Fitting a minibinder to a YchJ-like domain

The surface in question combines a helix, neighbouring strands and several loops, with hydrophobic side chains lying among polar ones. It belongs to a bacterial YchJ-like middle NTF2-like domain-containing protein, and a 93-residue minibinder covers it. Every structure here is computed, and every gain, loss or tie is likewise an estimate rather than a measurement.

Target: MNCPCGNSQQSYETCCKKFHEGTPPSTAIELMRSRYSAYALKNADYIMDTTHPKSPYFEKKRTRWKHAILMFCNQNTFNQLEILDYGENWVHFKAYVSDFVLNEKSTFEKINQRWFYLKGELSQKATNPG

Starting binder: MSQEEKEKNLKELLKAIKKVVKETGDDIDAVMEVFKKYHDEKFKDSVYLKLLYSRIMVYIIDLVAESGDFSEEEQKEIKDEVLEKFKKWKASQ

The binder initially makes most of its contacts through helix 3. Each variant is built on, and compared with, the best design so far, called the working design. Mutations always refer to the binder.

What do K6W, D45I and D62Y do together? K6 grazes target L122, D45 has no steady contact, and D62 forms a salt bridge with target R64.

Result: Predicted affinity decreases, and the binder cannot be placed reliably. Tyrosine cannot supply the charge that pairs with R64, though the other mutations may contribute.

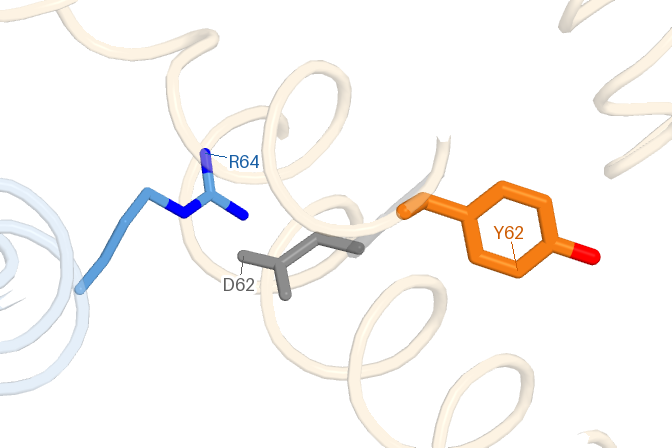
D62Y overlaid on the earlier pose near target R64, with the old side chain gray, the new one orange and target residues blue. Here and below, any dashes link polar atoms that lie close in one sampled model; some don't hold up in repeat predictions, and the text doesn't count them.

How about E66V, L83G and F86W? E66 has no steady partner, L83 rests against target M71, and F86 brushes target Q75.

Result: The trio is predicted to weaken binding, leaving the pose uncertain. Glycine removes a hydrophobic side chain and tends to loosen helices, which is one possible cause.

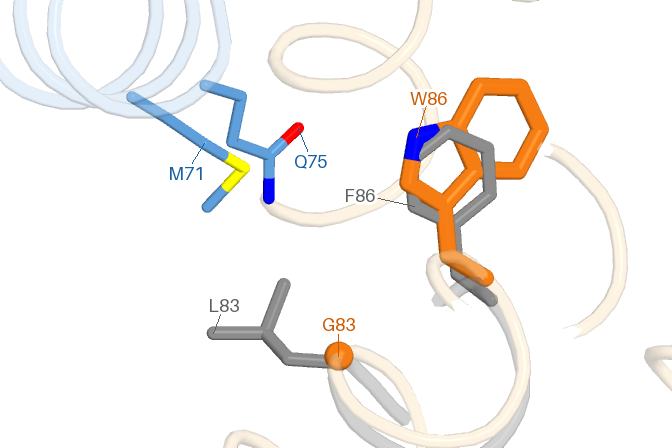
L83G and F86W overlaid on the earlier pose, with target M71 and Q75.

What happens with M57A, which shortens a helix 3 methionine that only skims target M71?

Result: Predicted affinity increases greatly, and this becomes the working design. A57 nestles against M71, binder Y53 gains contact with target M71 and F72, and binder L52 reaches target Y57. Binder S54 gives up its hydrogen bond to the target's F72 backbone and now bonds to that of A68. The methionine probably kept the helices from settling together.

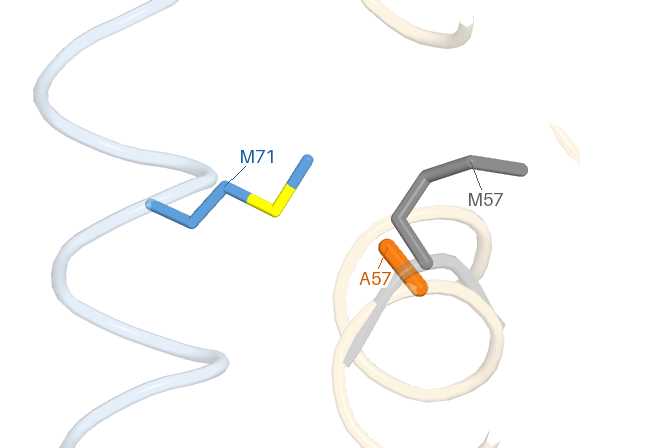
M57A beside target M71.

Does Q3E matter? This helix 1 glutamine lightly touches target Y57 and G120.

Result: Predicted affinity is essentially unchanged, and Q3 stays. E3 lies against target E121 while binder R55 loses contact with target A68, with little apparent net effect.

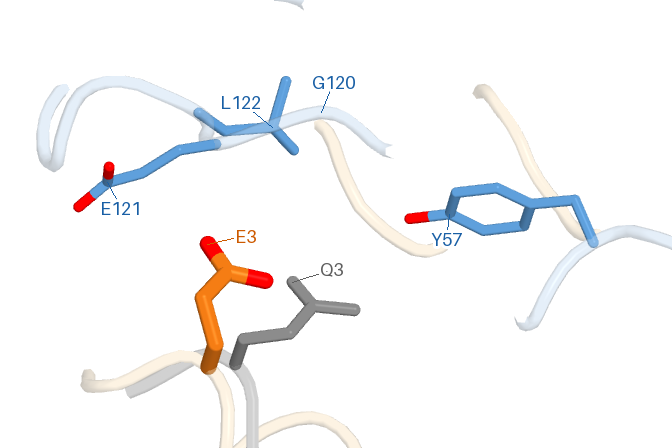
Q3E with target Y57, G120, E121 and L122.

What follows from K50L, Y53N and S54Y? K50 lies on target F100. Y53 and S54 both meet target M71 and F72, with Y53 hydrogen bonding to Q75 and N76, and S54 to the A68 backbone.

Result: Predicted affinity decreases sharply, with no dependable pose. Removing one ring and adding another next door may leave both a gap and a clash.

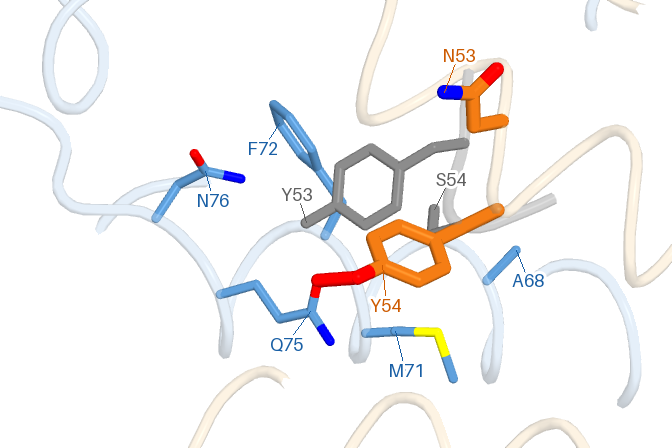
S54Y and Y53N with target A68, M71, F72, Q75 and N76.

How does the binder take V58A, F86Y and K90R? V58 sits against target R64, H67 and A68, F86 grazes target M71, and K90 hydrogen bonds to target N76.

Result: This set is predicted to weaken binding greatly, and the placement is unclear. Alanine may underfill valine's space, but its effect cannot be separated from the others.

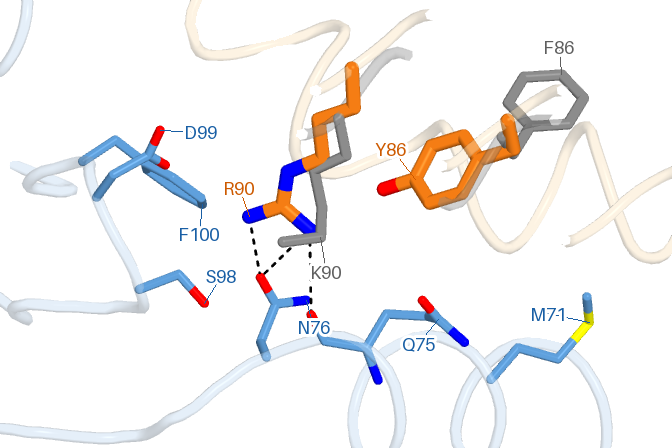
K90R and F86Y near target M71, Q75, N76 and F100.

And K6Y, K50M and Q93N? K6 brushes target L122 and Q124, K50 leans on target F100, and the terminal Q93 has no steady contact.

Result: There is a large decrease in predicted affinity and no trustworthy pose. Methionine could plausibly cover F100 as lysine's carbon chain does, so the contacts offer no clear explanation.

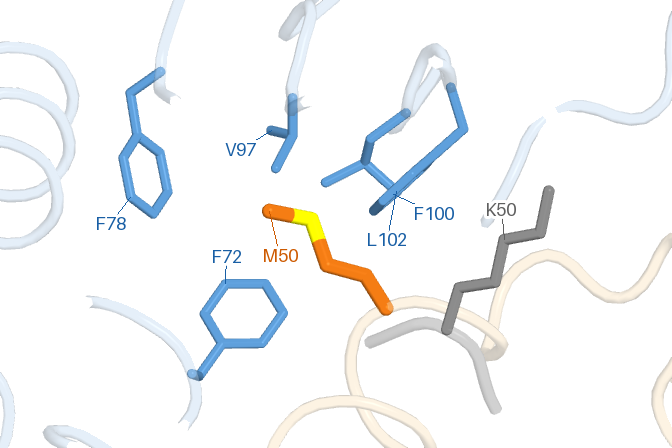
K50M overlaid on the earlier pose, near target F72, F100 and L102.

What does S54P do alone? The serine fits against target A68, M71 and F72 and hydrogen bonds to the A68 backbone.

Result: Predicted affinity decreases steeply, and no convincing pose emerges. Proline lacks the hydroxyl and disrupts helical backbone bonding, so it probably disturbs both this contact and helix 3 itself.

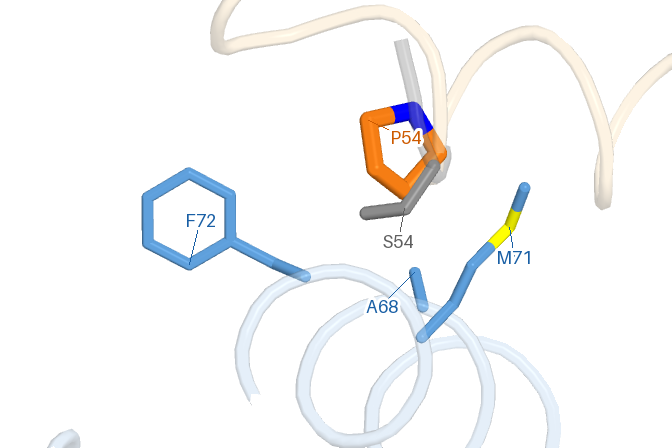
S54P with target A68, M71 and F72.

What comes of Y48F, A65M and L83V? Y48 skims target Y57 and L122, and A65 has no steady partner. L83 touches target M71 and bonds through its backbone to target Q75.

Result: The combination is predicted to strengthen binding, and all three enter the working design. V83 keeps leucine's contacts, F48 only grazes Y57, and M65 has no steady target contact. These near-identical contacts do not explain the gain.

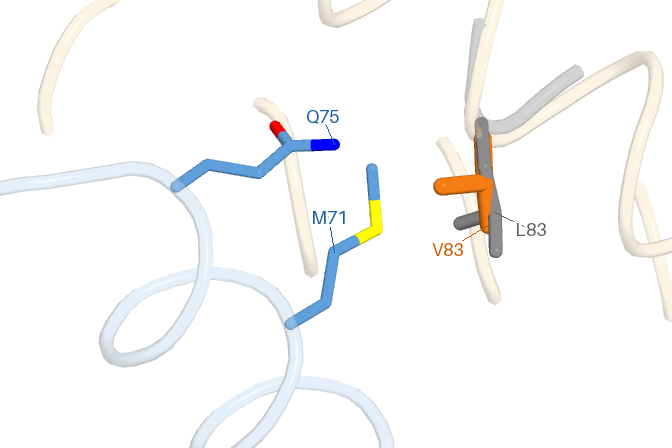
L83V with target M71 and Q75.

Where do S54N, V58M and K87I lead? Binder S54 and V58 line the target helix, touching residues from R64 to F72, while K87 rests on target Q75.

Result: Predicted affinity decreases markedly, and the pose is unresolved. Two larger side chains on this face could push the helices apart.

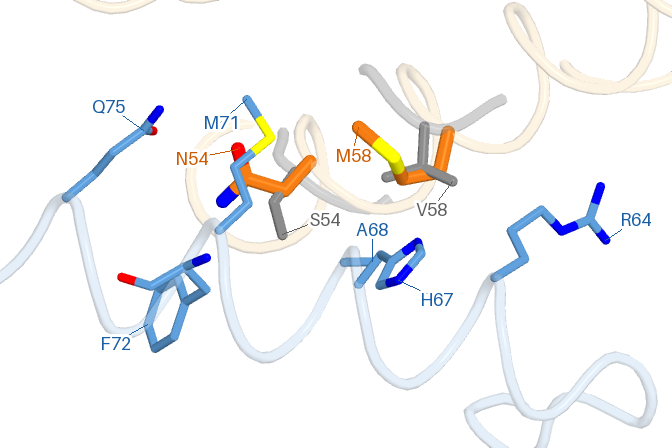
S54N and V58M with target R64, H67, A68, M71, F72 and Q75.

What about Y53W, R55H and K87M? Y53 covers target M71 and F72 and hydrogen bonds to Q75 and N76. R55 touches target A68 and Y57, bonding to the latter's backbone, and K87 meets target Q75.

Result: The variant is predicted to weaken binding greatly. W53 and M87 preserve packing, H55 bonds to target E59, and binder L51 gains target F72. However, position 53 loses its hydrogen bonds, and binder positions 52 and 55 both leave target Y57. Those losses probably outweigh the gains.

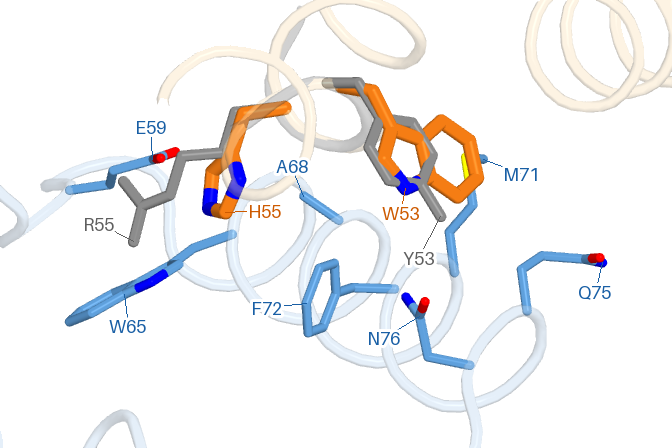
Y53W and R55H near target E59, A68, M71, F72, Q75 and N76.

What is the effect of E4K, K6E and K87R? E4 has no steady contact, K6 brushes target Q124, and K87 lies along target Q75.

Result: Predicted affinity increases, and the working design takes all three. R87 keeps the Q75 contact, while neither K4 nor E6 steadily touches the target. Binder Q3 gains a hydrogen bond to the target's G120 backbone, so helix 1 may sit better, though no single mutation can be credited.

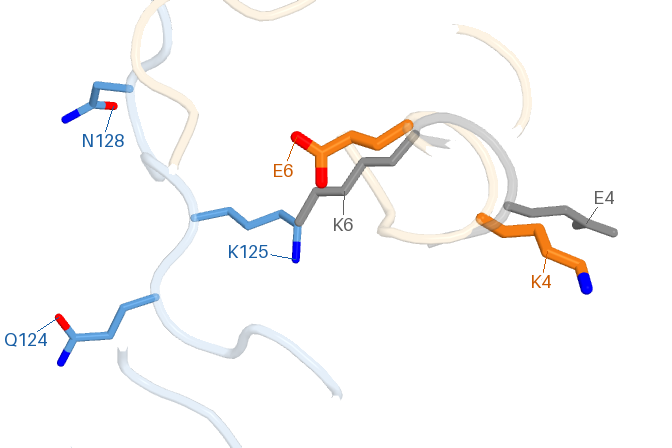
K6E and E4K with target Q124, K125 and N128.

How does R55Q fare? The arginine lies against target Y57 and hydrogen bonds to its backbone.

Result: This mutation is predicted to weaken binding. Q55 merely grazes target A68, and a new contact between binder V47 and target L102 does not compensate. Glutamine is probably too short to hold the Y57 loop.

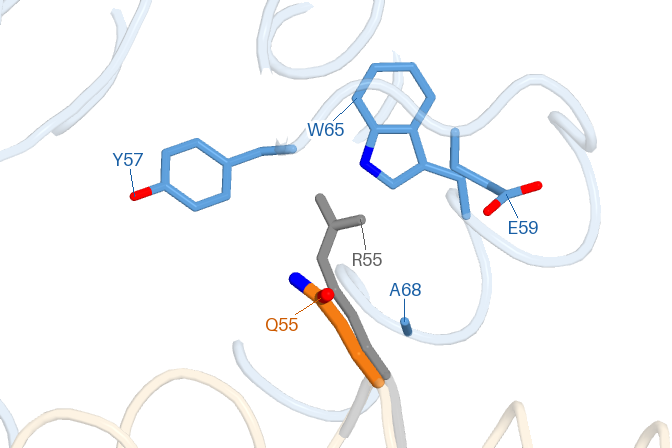
R55Q with target Y57, E59, W65 and A68.

What if K50M, Y53S and S54D come together? K50 covers target F100, while Y53 and S54 share target M71 and F72 and hydrogen bond to the target on either side.

Result: Predicted affinity decreases substantially, without a reliable pose. Losing the ring and placing a charge against hydrophobic residues are both plausible costs.

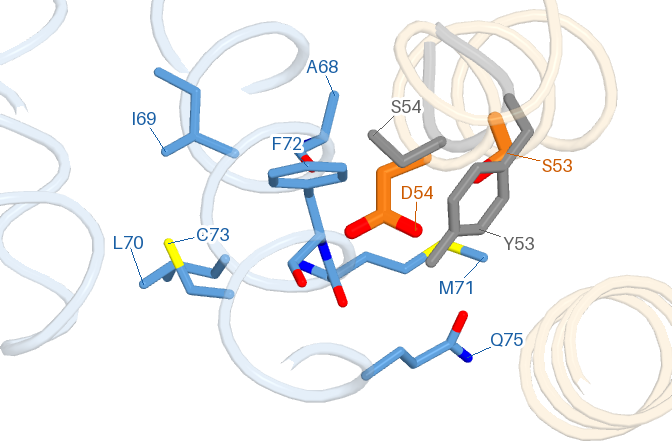
S54D and Y53S overlaid on the earlier pose, near target A68, M71, F72 and Q75.

What do S54N, R55T and V58G produce? The original residues bond to the target's A68 and Y57 backbones and contact its R64, H67, M71 and F72.

Result: Predicted affinity decreases heavily, and the binder adopts a different pose. N54 bonds to target E104 and touches L122, T55 meets target F100, and G58 skims target V101. The shift suggests that the original trio helps hold helix 3 in position.

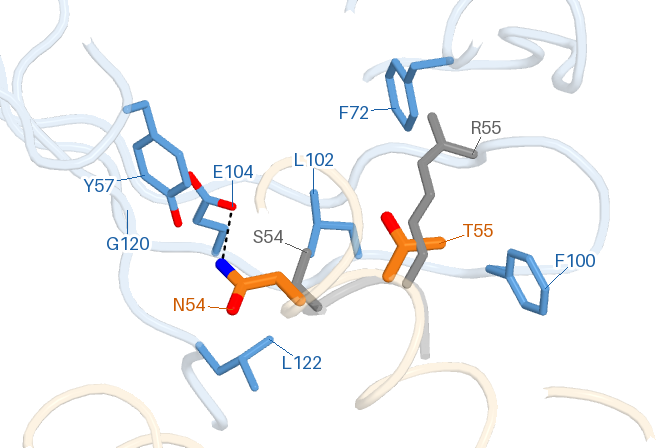
S54N and R55T with the old binder overlaid on the new pose, near target F100, L102, E104 and L122.

How do E6F, K50R and V58T play out? E6 has no steady partner, K50 rests on target F100, and V58 meets target R64, H67 and A68.

Result: They are predicted to weaken binding severely, and the pose is in doubt. Threonine puts a hydroxyl where valine offers a methyl, which may suit this spot poorly, but the cause is not isolated.

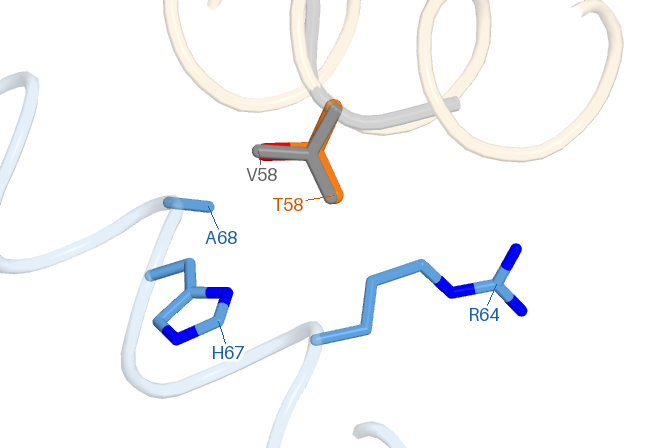
V58T overlaid on the earlier pose, with target R64, H67 and A68.

What happens with D45M, S54V and R87L? D45 brushes target A126, P129 and G130, S54 bonds to the target's A68 backbone, and R87 lies on target Q75.

Result: Predicted affinity decreases greatly, with no credible placement. Valine is branched and lacks a hydroxyl, so it may fit serine's niche badly, although its companions could share the blame.

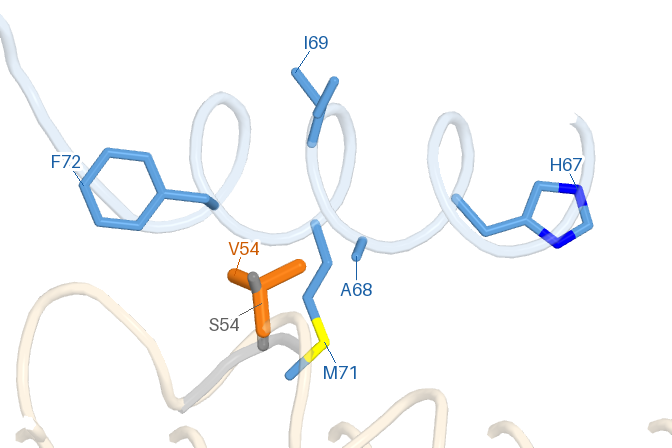
S54V overlaid on the earlier pose, near target A68, M71 and F72.

The best design overall carries E4K, K6E, Y48F, M57A, A65M, L83V and K87R. Its modelled interface is confident, and its predicted affinity is far above that of the start.

Final binder: MSQKEEEKNLKELLKAIKKVVKETGDDIDAVMEVFKKYHDEKFKDSVFLKLLYSRIAVYIIDLVMESGDFSEEEQKEIKDEVVEKFRKWKASQ

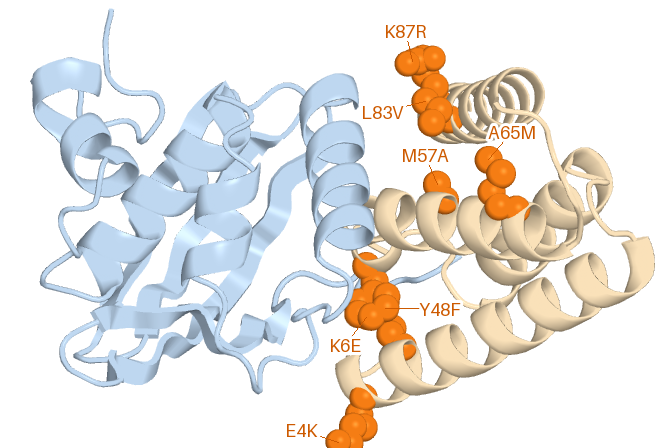
The final complex, with the target pale blue, the binder pale orange and side chains that differ from the start as orange spheres.

For this target, the predictions favor a close fit against the helix bearing A68, M71 and F72. On the binder, that means small alanine at 57, serine at 54 to bond with the target backbone, and long arginine at 55 to reach target Y57. Single mutations inform these three choices, although only proline was tried alone at 54.

With less direct evidence, they favor keeping binder Y53 for both ring packing and hydrogen bonds, compact hydrophobic V58, and acidic D62 opposite target R64. Binder V47, K50 and L51 cover target F100, while V83, F86, R87 and K90 on helix 4 meet the target's M71, Q75 and N76 between them. The predictions disfavor methionine's bulk at 57, proline and probably anything larger than serine at 54, and substitutions at 55 that give up the Y57 loop.